Scientist: The target is YhhC, a cyclophane-containing peptide 2OG-Fe(II) oxygenase from Enterobacteriaceae.

Target sequence: EILFLKEYLLCDELKRFIENKFDVVLKNKVDIVAHKLISGDKIKIHNDFIEGQESHRILFHFNKNWKEENGGYFMIFSKDEPESLEKIIPPLHGSVQGFEISQNSHHAVSQVYDFERYTVIYSFYRKGNENI

Starting nanobody sequence: QVQLVETGGGSVQAGDSLTLSCAASERIRSMIAIGWYRQVPGKEREPVAALYPLLGTINYADSVEGRFTISRDNAKNTMYLRMSSLKPEDTAVYYCAALPIGAGPERYDYWGQGTQVTVSS

Structure prediction before any mutation:
Amino acid sequence: EILFLKEYLLCDELKRFIENKFDVVLKNKVDIVAHKLISGDKIKIHNDFIEGQESHRILFHFNKNWKEENGGYFMIFSKDEPESLEKIIPPLHGSVQGFEISQNSHHAVSQVYDFERYTVIYSFYRKGNENI
Amino acid sequence: QVQLVETGGGSVQAGDSLTLSCAASERIRSMIAIGWYRQVPGKEREPVAALYPLLGTINYADSVEGRFTISRDNAKNTMYLRMSSLKPEDTAVYYCAALPIGAGPERYDYWGQGTQVTVSS
């Protein structure tokens, strides 16, 4: 009971944060996934955009003792091109990133070395205009 | 403060192969980008090949794709450019250039001194 209420309150707080930050209305649906990358893993540039699906994402990183040699940087691009790199964000323990998923939300994760990289992902869904 | 030293230039005949080396003072893994440029006297430097170590991707200029191959030896902090099927128009000074992680808001590239490649007909 207490764990369920705390999980519900956290999701509702995060939902309201995204709604205020991005000036959007979100569905009550939220998906939560724990994601793990190990040595040699990486994620290529992509945008995750699918019309009518996930519209906003929050990443929570849980990477105690992470060091620069471990890689696994969260990378943000303006285009689907390596030259368009705008930000490199280390996956520091306790750090959080929130962003909109769109045709332009290009991002990647650099290769991980000698580390287990953990991220909890919250996925939110924008309400469509077809609702009555 | 990245130091880059190119070696392996020289004179060859059209159709020959040549391999250039770029020894870096920092780990290749610590670069946003590292690659090769070339310059013909009186013209601007042009990109030849770029390696993006964080992404693990390689881009080639259209004029060299299929003939040139970029590679690296992380243990030696060295990047290579294997040039095959060389043409007289590949004659140029070849420069290694790098952009390390942690470059400030002022973008800057580090450059080597260059190595001459001359391809005779």
């Amino acid at each position: 009971e207490i764990l369920f209420l705390k999980e519900y309150l956290l999701c509702d707080e995060l939902k309201r944060f995204i709604e205020n930050k991005f000036d959007v209305v979100l569905k009550n649906k939220v998906d939560i996934v724990a994601h793990k990358l190990i040595s040699g893993d990486k994620i290529k540039i992509h945008n995750d955009f699918i019309e009518g699906q996930e519209s906003h994402r929050i990443l929570f990183h849980f990477n105690k003792n992470w060091k620069e040699e471990n890689g696994g940087y969260f990378m943000i691009f303006s285009k689907d091109e390596p030259e368009s790199l705008e930000k490199i964000i280390p996956p520091l323990h306790g750090s959080v990133q929130g962003f909109e998923i769109s045709q332009n939300s290009h991002h990647a994760v650099s290769q991980v070395y000698d580390f287990e990289r953990y991220t909890v992902i919250y996925s939110f869904y924008r309400k469509g205009n077809e609702n009555i | 403060q990245v130091q880059l030293v190119e070696t392996g230039g020289g004179s060859v005949q059209a159709g020959d192969s040549l391999t250039l080396s770029c020894a870096a003072s920092e780990r290749i893994r610590s670069m946003i980008a590292i690659g090769w440029y070339r310059q013909v006297p009186g013209k601007e430097r042009e990109p030849v090949a770029a390696l993006y170590p964080l992404l693990g991707t390689i881009n080639y200029a259209d004029s060299v794709e299929g003939r040139f191959t970029i590679s690296r030896d992380n243990a030696k902090n060295t990047m290579y450019l294997r040039m095959s099927s060389l043409k007289p128009e590949d004659t140029a000074v070849y420069y290694c250039a790098a952009l390390p992680i942690g470059a400030g808001p002022e973008r800057y590239d580090y450059w080597g001194q260059g190595t001459q490649v001359t391809v005779s007909s």

Colleague: All structures and binding outcomes here are computed, with no experimental measurements behind them.

Scientist: Numbering each chain sequentially, would the binder hold the target more firmly with R29E/Y52F/L55Q/N59T?

Colleague: No, less firmly, by prediction. In the parent, binder L55 rests against target I45, M75, F77 and P82, while binder R29 and N59 hydrogen-bond to the target's E69 backbone and E83, respectively. The mutant cannot be placed reliably. Polar glutamine may suit that hydrophobic patch poorly, but any of the four substitutions could be responsible.

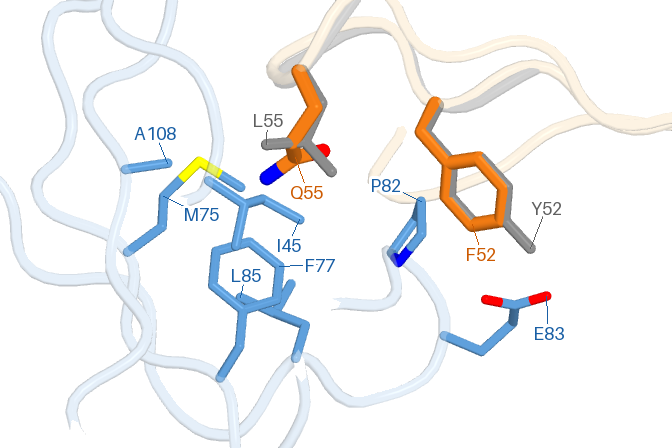
L55Q and Y52F are overlaid on the parent's pose near target I45, M75, F77, P82 and E83, with old side chains gray, new ones orange and target residues blue. Here and below, any dashes link polar atoms that lie close in one sampled model; some don't hold up in repeat predictions, and the text doesn't count them.

Scientist: True or false: R29L/A33P/L55D/I58T would outperform the parent in binding.

Colleague: False, it is predicted to underperform, with no dependable binding arrangement. Binder A33 and I58 have no stable contacts to lose. I suspect the cost lies in bringing charged aspartate to the hydrophobic patch, or in removing binder R29, which also leans on target Y113.

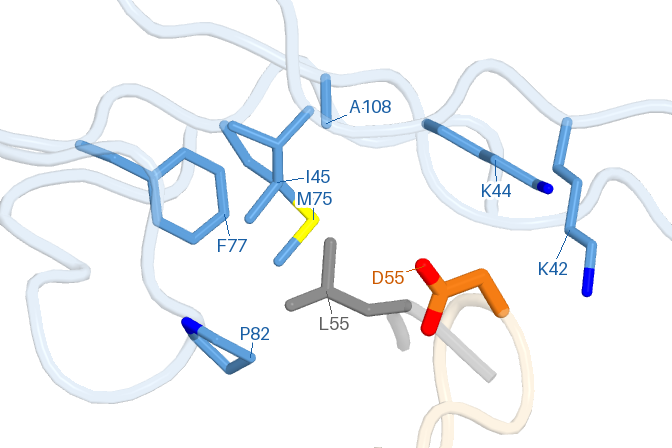
L55D is overlaid on the parent's pose beside target I45, M75, F77 and P82.

Scientist: Is binding worse or better with S30T?

Colleague: Worse, in the prediction. Binder S30 has no consistent partner on the target, and the mutant's placement is uncertain, so the contacts don't explain this.

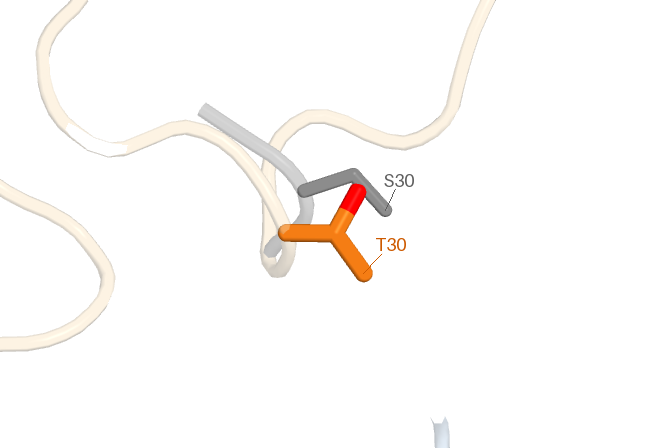
S30T is shown with no target residue close enough to draw.

Scientist: Would S30R/I32M/Y52G strengthen the grip?

Colleague: No, the modelled grip weakens. In the parent, binder I32 lies against target L85 and I88, and binder Y52 against target P82 and E83. The new contacts are unresolved, but glycine removes the whole aromatic ring, a plausible contributor.

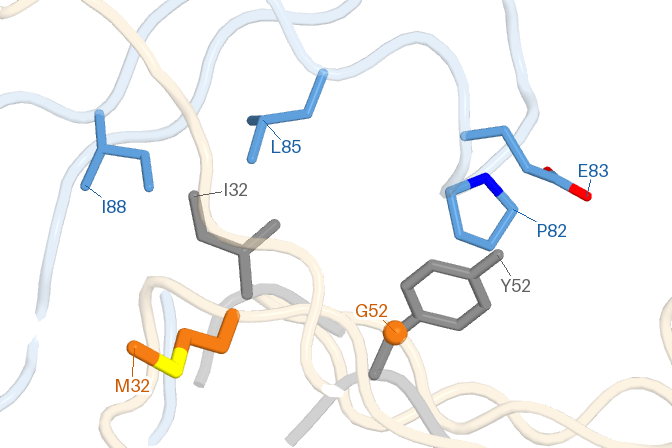
Y52G and I32M are superimposed on the parent's pose near target P82, E83, L85 and I88.

Scientist: Does A33P/T57I weaken the interaction?

Colleague: Yes, it is predicted to, so the starting design remains the parent. Binder A33 makes no lasting contact and T57 only grazes target P82. Without a trustworthy model of the mutant complex, the cause is unclear.

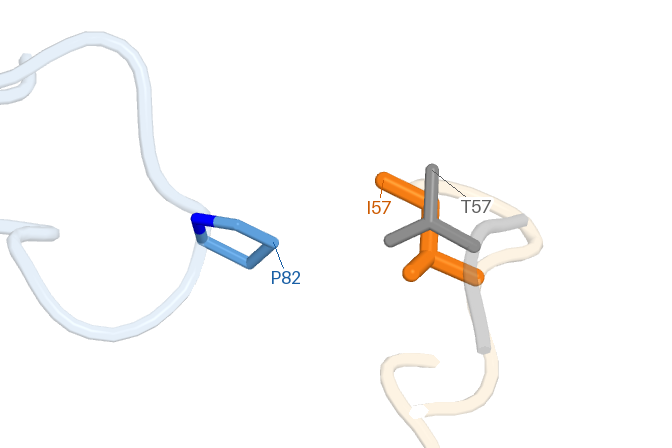
T57I is shown beside target P82.

Scientist: With I32V/L99R/D109R, would the binder hold on more firmly?

Colleague: Yes, more firmly by prediction, and this becomes the parent. Binder V32 keeps the packing against target L85 and I88. Where L99 had no regular partner, R99 hydrogen-bonds to the backbone of target E83, and binder Y52 gains a hydrogen bond to E83 too. Binder position 109 has no stable contact before or after, though added positive charge may suit this acidic loop.

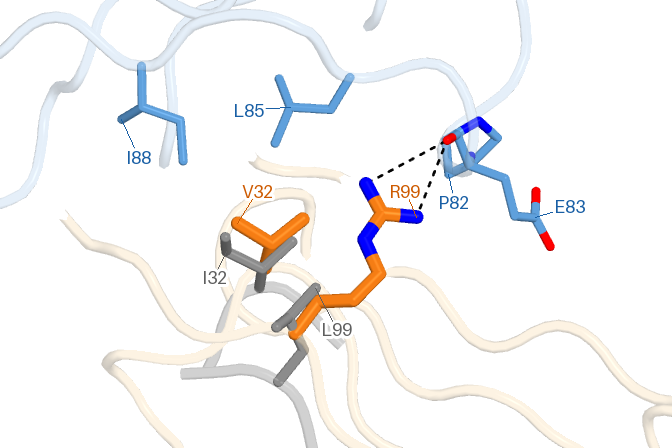
I32V and L99R are shown with target P82, E83, L85 and I88.

Scientist: True or false: R29F/A33P/P100R/A103G would bind better than this parent.

Colleague: True, according to the model, and all four carry forward. Binder P33 now meets target L85, which V32 releases. Binder M31 gains packing against target Y73 and I88, and binder L54 also reaches I88. That may outweigh F29 giving up the arginine's contacts with target E69 and Y113. Binder positions 100 and 103 remain without steady contacts. A33P also appeared in two losing mutants, so the accompanying changes or the parent evidently matter.

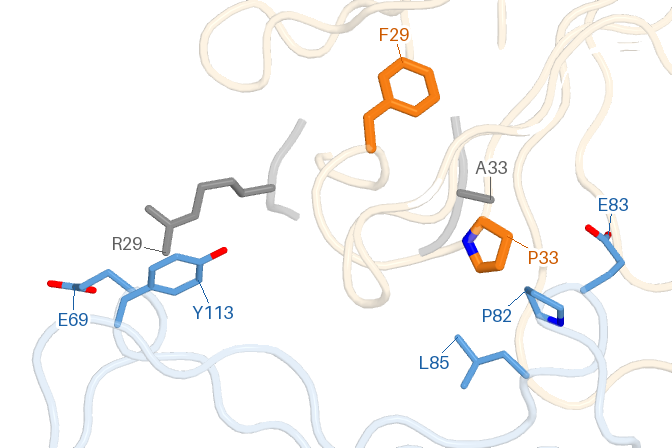
A33P and R29F are shown with target E69, P82, E83, L85 and Y113.

Scientist: Is binding worse or better with R99P/I101V?

Colleague: Far worse, as computed. The parent's R99 hydrogen-bonds to the target backbone at E83 and L85, and its I101 touches target L85. No convincing mutant complex emerges. Proline cannot donate those bonds and valine has less reach, so either could contribute.

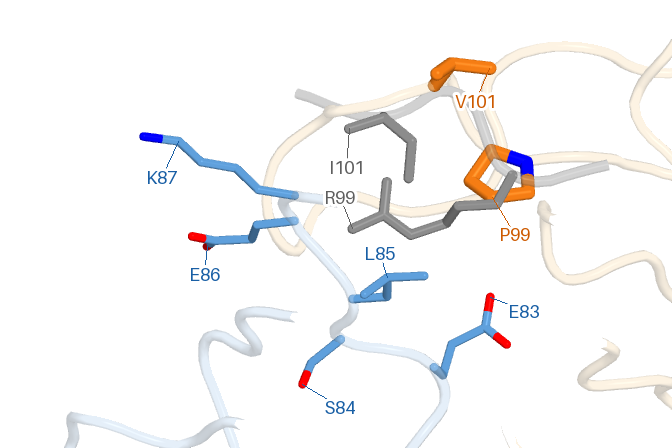
I101V and R99P are overlaid on the parent's pose along target E83 through K87.

Scientist: Would Y52F/I101T/R109K strengthen the grip?

Colleague: No, the predicted grip is much weaker, and the mutant's position is uncertain. In the parent, target E83 takes a hydrogen bond from binder Y52 and now a salt bridge from binder R109. Phenylalanine lacks the bonding hydroxyl, lysine changes the charged group's geometry, and threonine is a more polar partner for target L85. Their effects can't be separated.

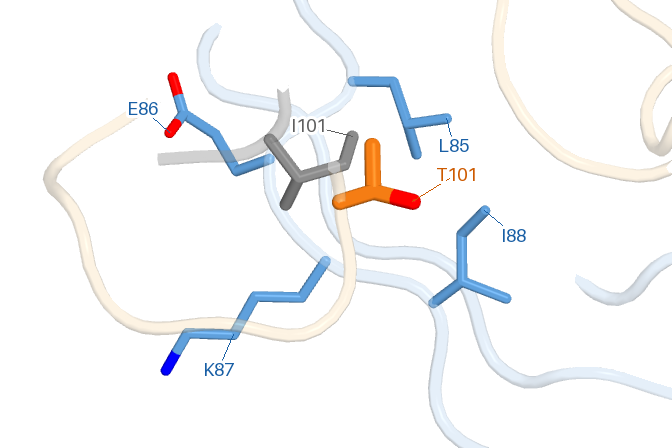
I101T is shown beside target L85, E86, K87 and I88.

Scientist: Does Y52N alone weaken the interaction?

Colleague: Yes, greatly, in the prediction, leaving no well-defined complex. Asparagine can form hydrogen bonds, but is probably too short to replace a tyrosine that both covers target P82 and bonds to E83.

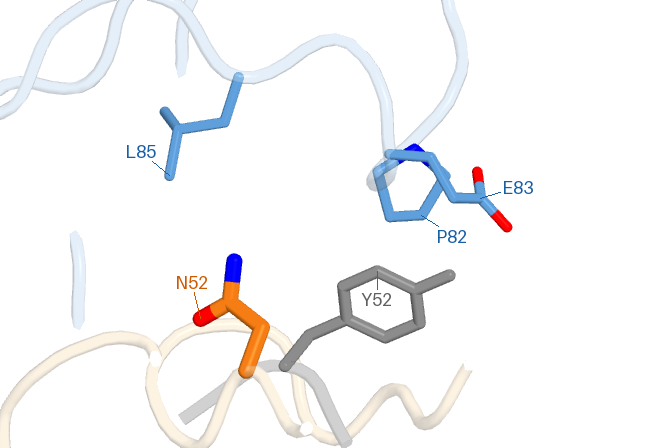
Y52N is shown with target P82, E83 and L85.

Scientist: Would the binder hold more firmly if it carried Y52F/L55W/Y108N?

Colleague: No, it is expected to hold far less firmly, and its contacts can't be assigned. Binder Y108 has no steady contact in the parent. The Y52 hydroxyl is again missing, and tryptophan may be too bulky for leucine's place against target I45, M75, F77 and P82.

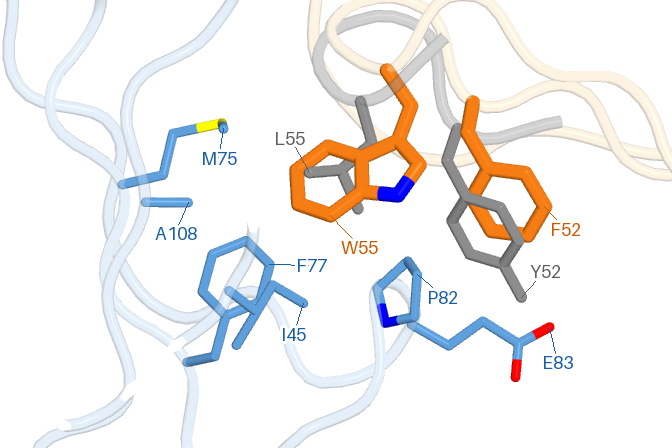
L55W and Y52F are shown with target I45, M75, F77, P82 and E83.

Scientist: True or false: T57I/E106D would outperform the parent.

Colleague: True, predicted binding improves, and both substitutions are kept. Binder I57 only brushes target P82, where T57 had no persistent contact, and neither E106 nor D106 engages the target steadily. The contacts explain little here, and T57I lost earlier alongside A33P.

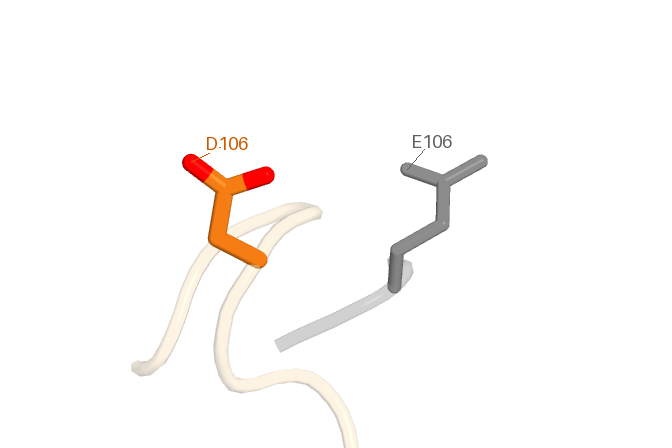
E106D is shown with the old binder laid onto the new pose and no target residue near enough to draw.

Scientist: Is binding worse or better with R109D?

Colleague: Far worse, the model says. Binder R109 packs against target E83 and forms a salt bridge with it, while aspartate makes no stable contact. Binder Y52 also loses its hydrogen bond to target E83, and binder R99 its salt bridge to target E86. Restoring the negative charge probably repels this acidic stretch and unsettles neighboring bonds.

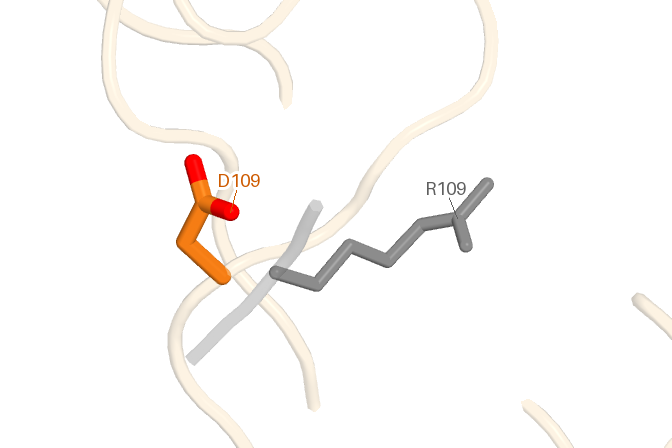
R109D is shown with the old binder laid onto the new pose and no target residue within drawing range.

Scientist: Would Y52M/L55Y/I57M/R99I strengthen the grip?

Colleague: No, the computed grip weakens sharply, with no reliable placement. Isoleucine cannot reproduce binder R99's side-chain bonds to the target backbone or its salt bridge to target E86. Methionine lacks binder Y52's ring and hydroxyl, and tyrosine at 55 may crowd the hydrophobic patch.

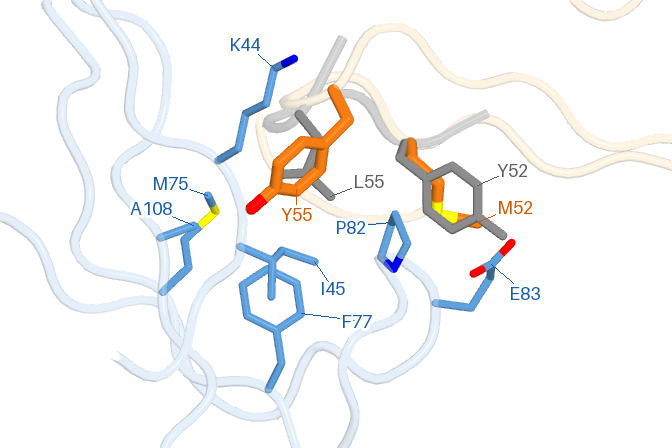
L55Y and Y52M are shown near target I45, M75, F77, P82 and E83.

Scientist: Does M31F/Y52G/L55G/R109D weaken the interaction?

Colleague: Yes, severely, by prediction. The glycines strip away two packing side chains, and R109D is already damaging alone. With the complex unresolved, we can't tell whether phenylalanine could replace binder M31 against target Y73 and I88.

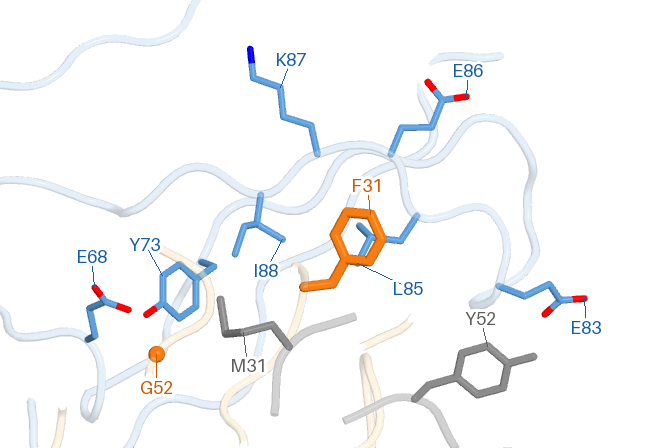
M31F and Y52G are shown with target residues including Y73, E83, L85 and I88.

Scientist: Given I101L, would the binder hold on more firmly?

Colleague: Yes, more firmly in the model, making this the new parent. Binder L101 retains isoleucine's contacts with target L85 and E86 and adds I88. Leucine has the same size but branches farther from the backbone, which may fit this surface better.

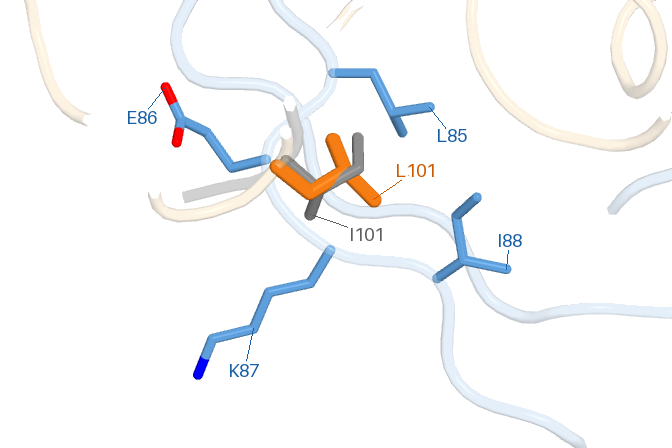
I101L is shown against target L85, E86, K87 and I88.

Scientist: True or false: Y52D/L54T/L55M/R109E would bind better than that parent.

Colleague: False, it is predicted to fall far short, with no credible bound arrangement. Binder Y52 and R109, both partners of target E83, become acids that probably repel it. Threonine may also cover less of target Y73, M75, I88 and S110 than binder L54 does. The effect of L55M itself is unknown.

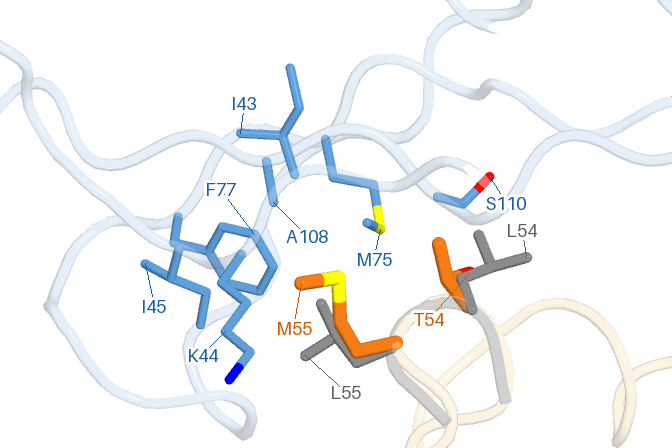
L54T and L55M are overlaid on the parent's pose near target I45, M75, F77 and S110.

Scientist: Which design is best overall?

Colleague: The one carrying R29F/I32V/A33P/T57I/L99R/P100R/I101L/A103G/E106D/D109R. It is predicted to bind far better than the start, with a confidently modelled interface.

Final sequence: QVQLVETGGGSVQAGDSLTLSCAASERIFSMVPIGWYRQVPGKEREPVAALYPLLGIINYADSVEGRFTISRDNAKNTMYLRMSSLKPEDTAVYYCAARRLGGGPDRYRYWGQGTQVTVSS

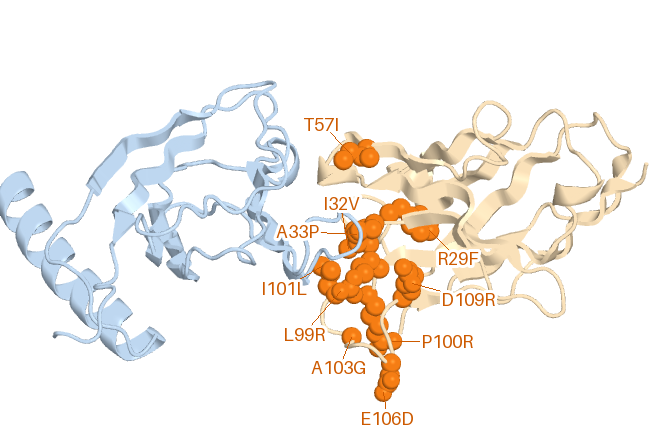
The final complex shows the target in pale blue and the binder in pale orange, with side chains that differ from the start as orange spheres.

Scientist: What does this target want from a binder?

Colleague: The predictions favor hydrophobic packing beside positive charge. Binder L54 and L55 cover the target surface around I45, Y73, M75 and F77, while binder M31, P33 and L101 cover the area around target L85 and I88. At 101, leucine is preferred to isoleucine.

For the acidic stretch, they favor binder Y52 and R109 engaging target E83, and binder R99 pairing with target E86. In the final model, binder Y108 also bonds to the target's E83 backbone, and binder R27 forms a salt bridge with target E68.

They argue against shrinking binder Y52 or placing an acid at 109. Every replacement of binder L54, L55 or R99 also fares worse, though always with other substitutions, so the case for keeping those rests partly on their modelled contacts.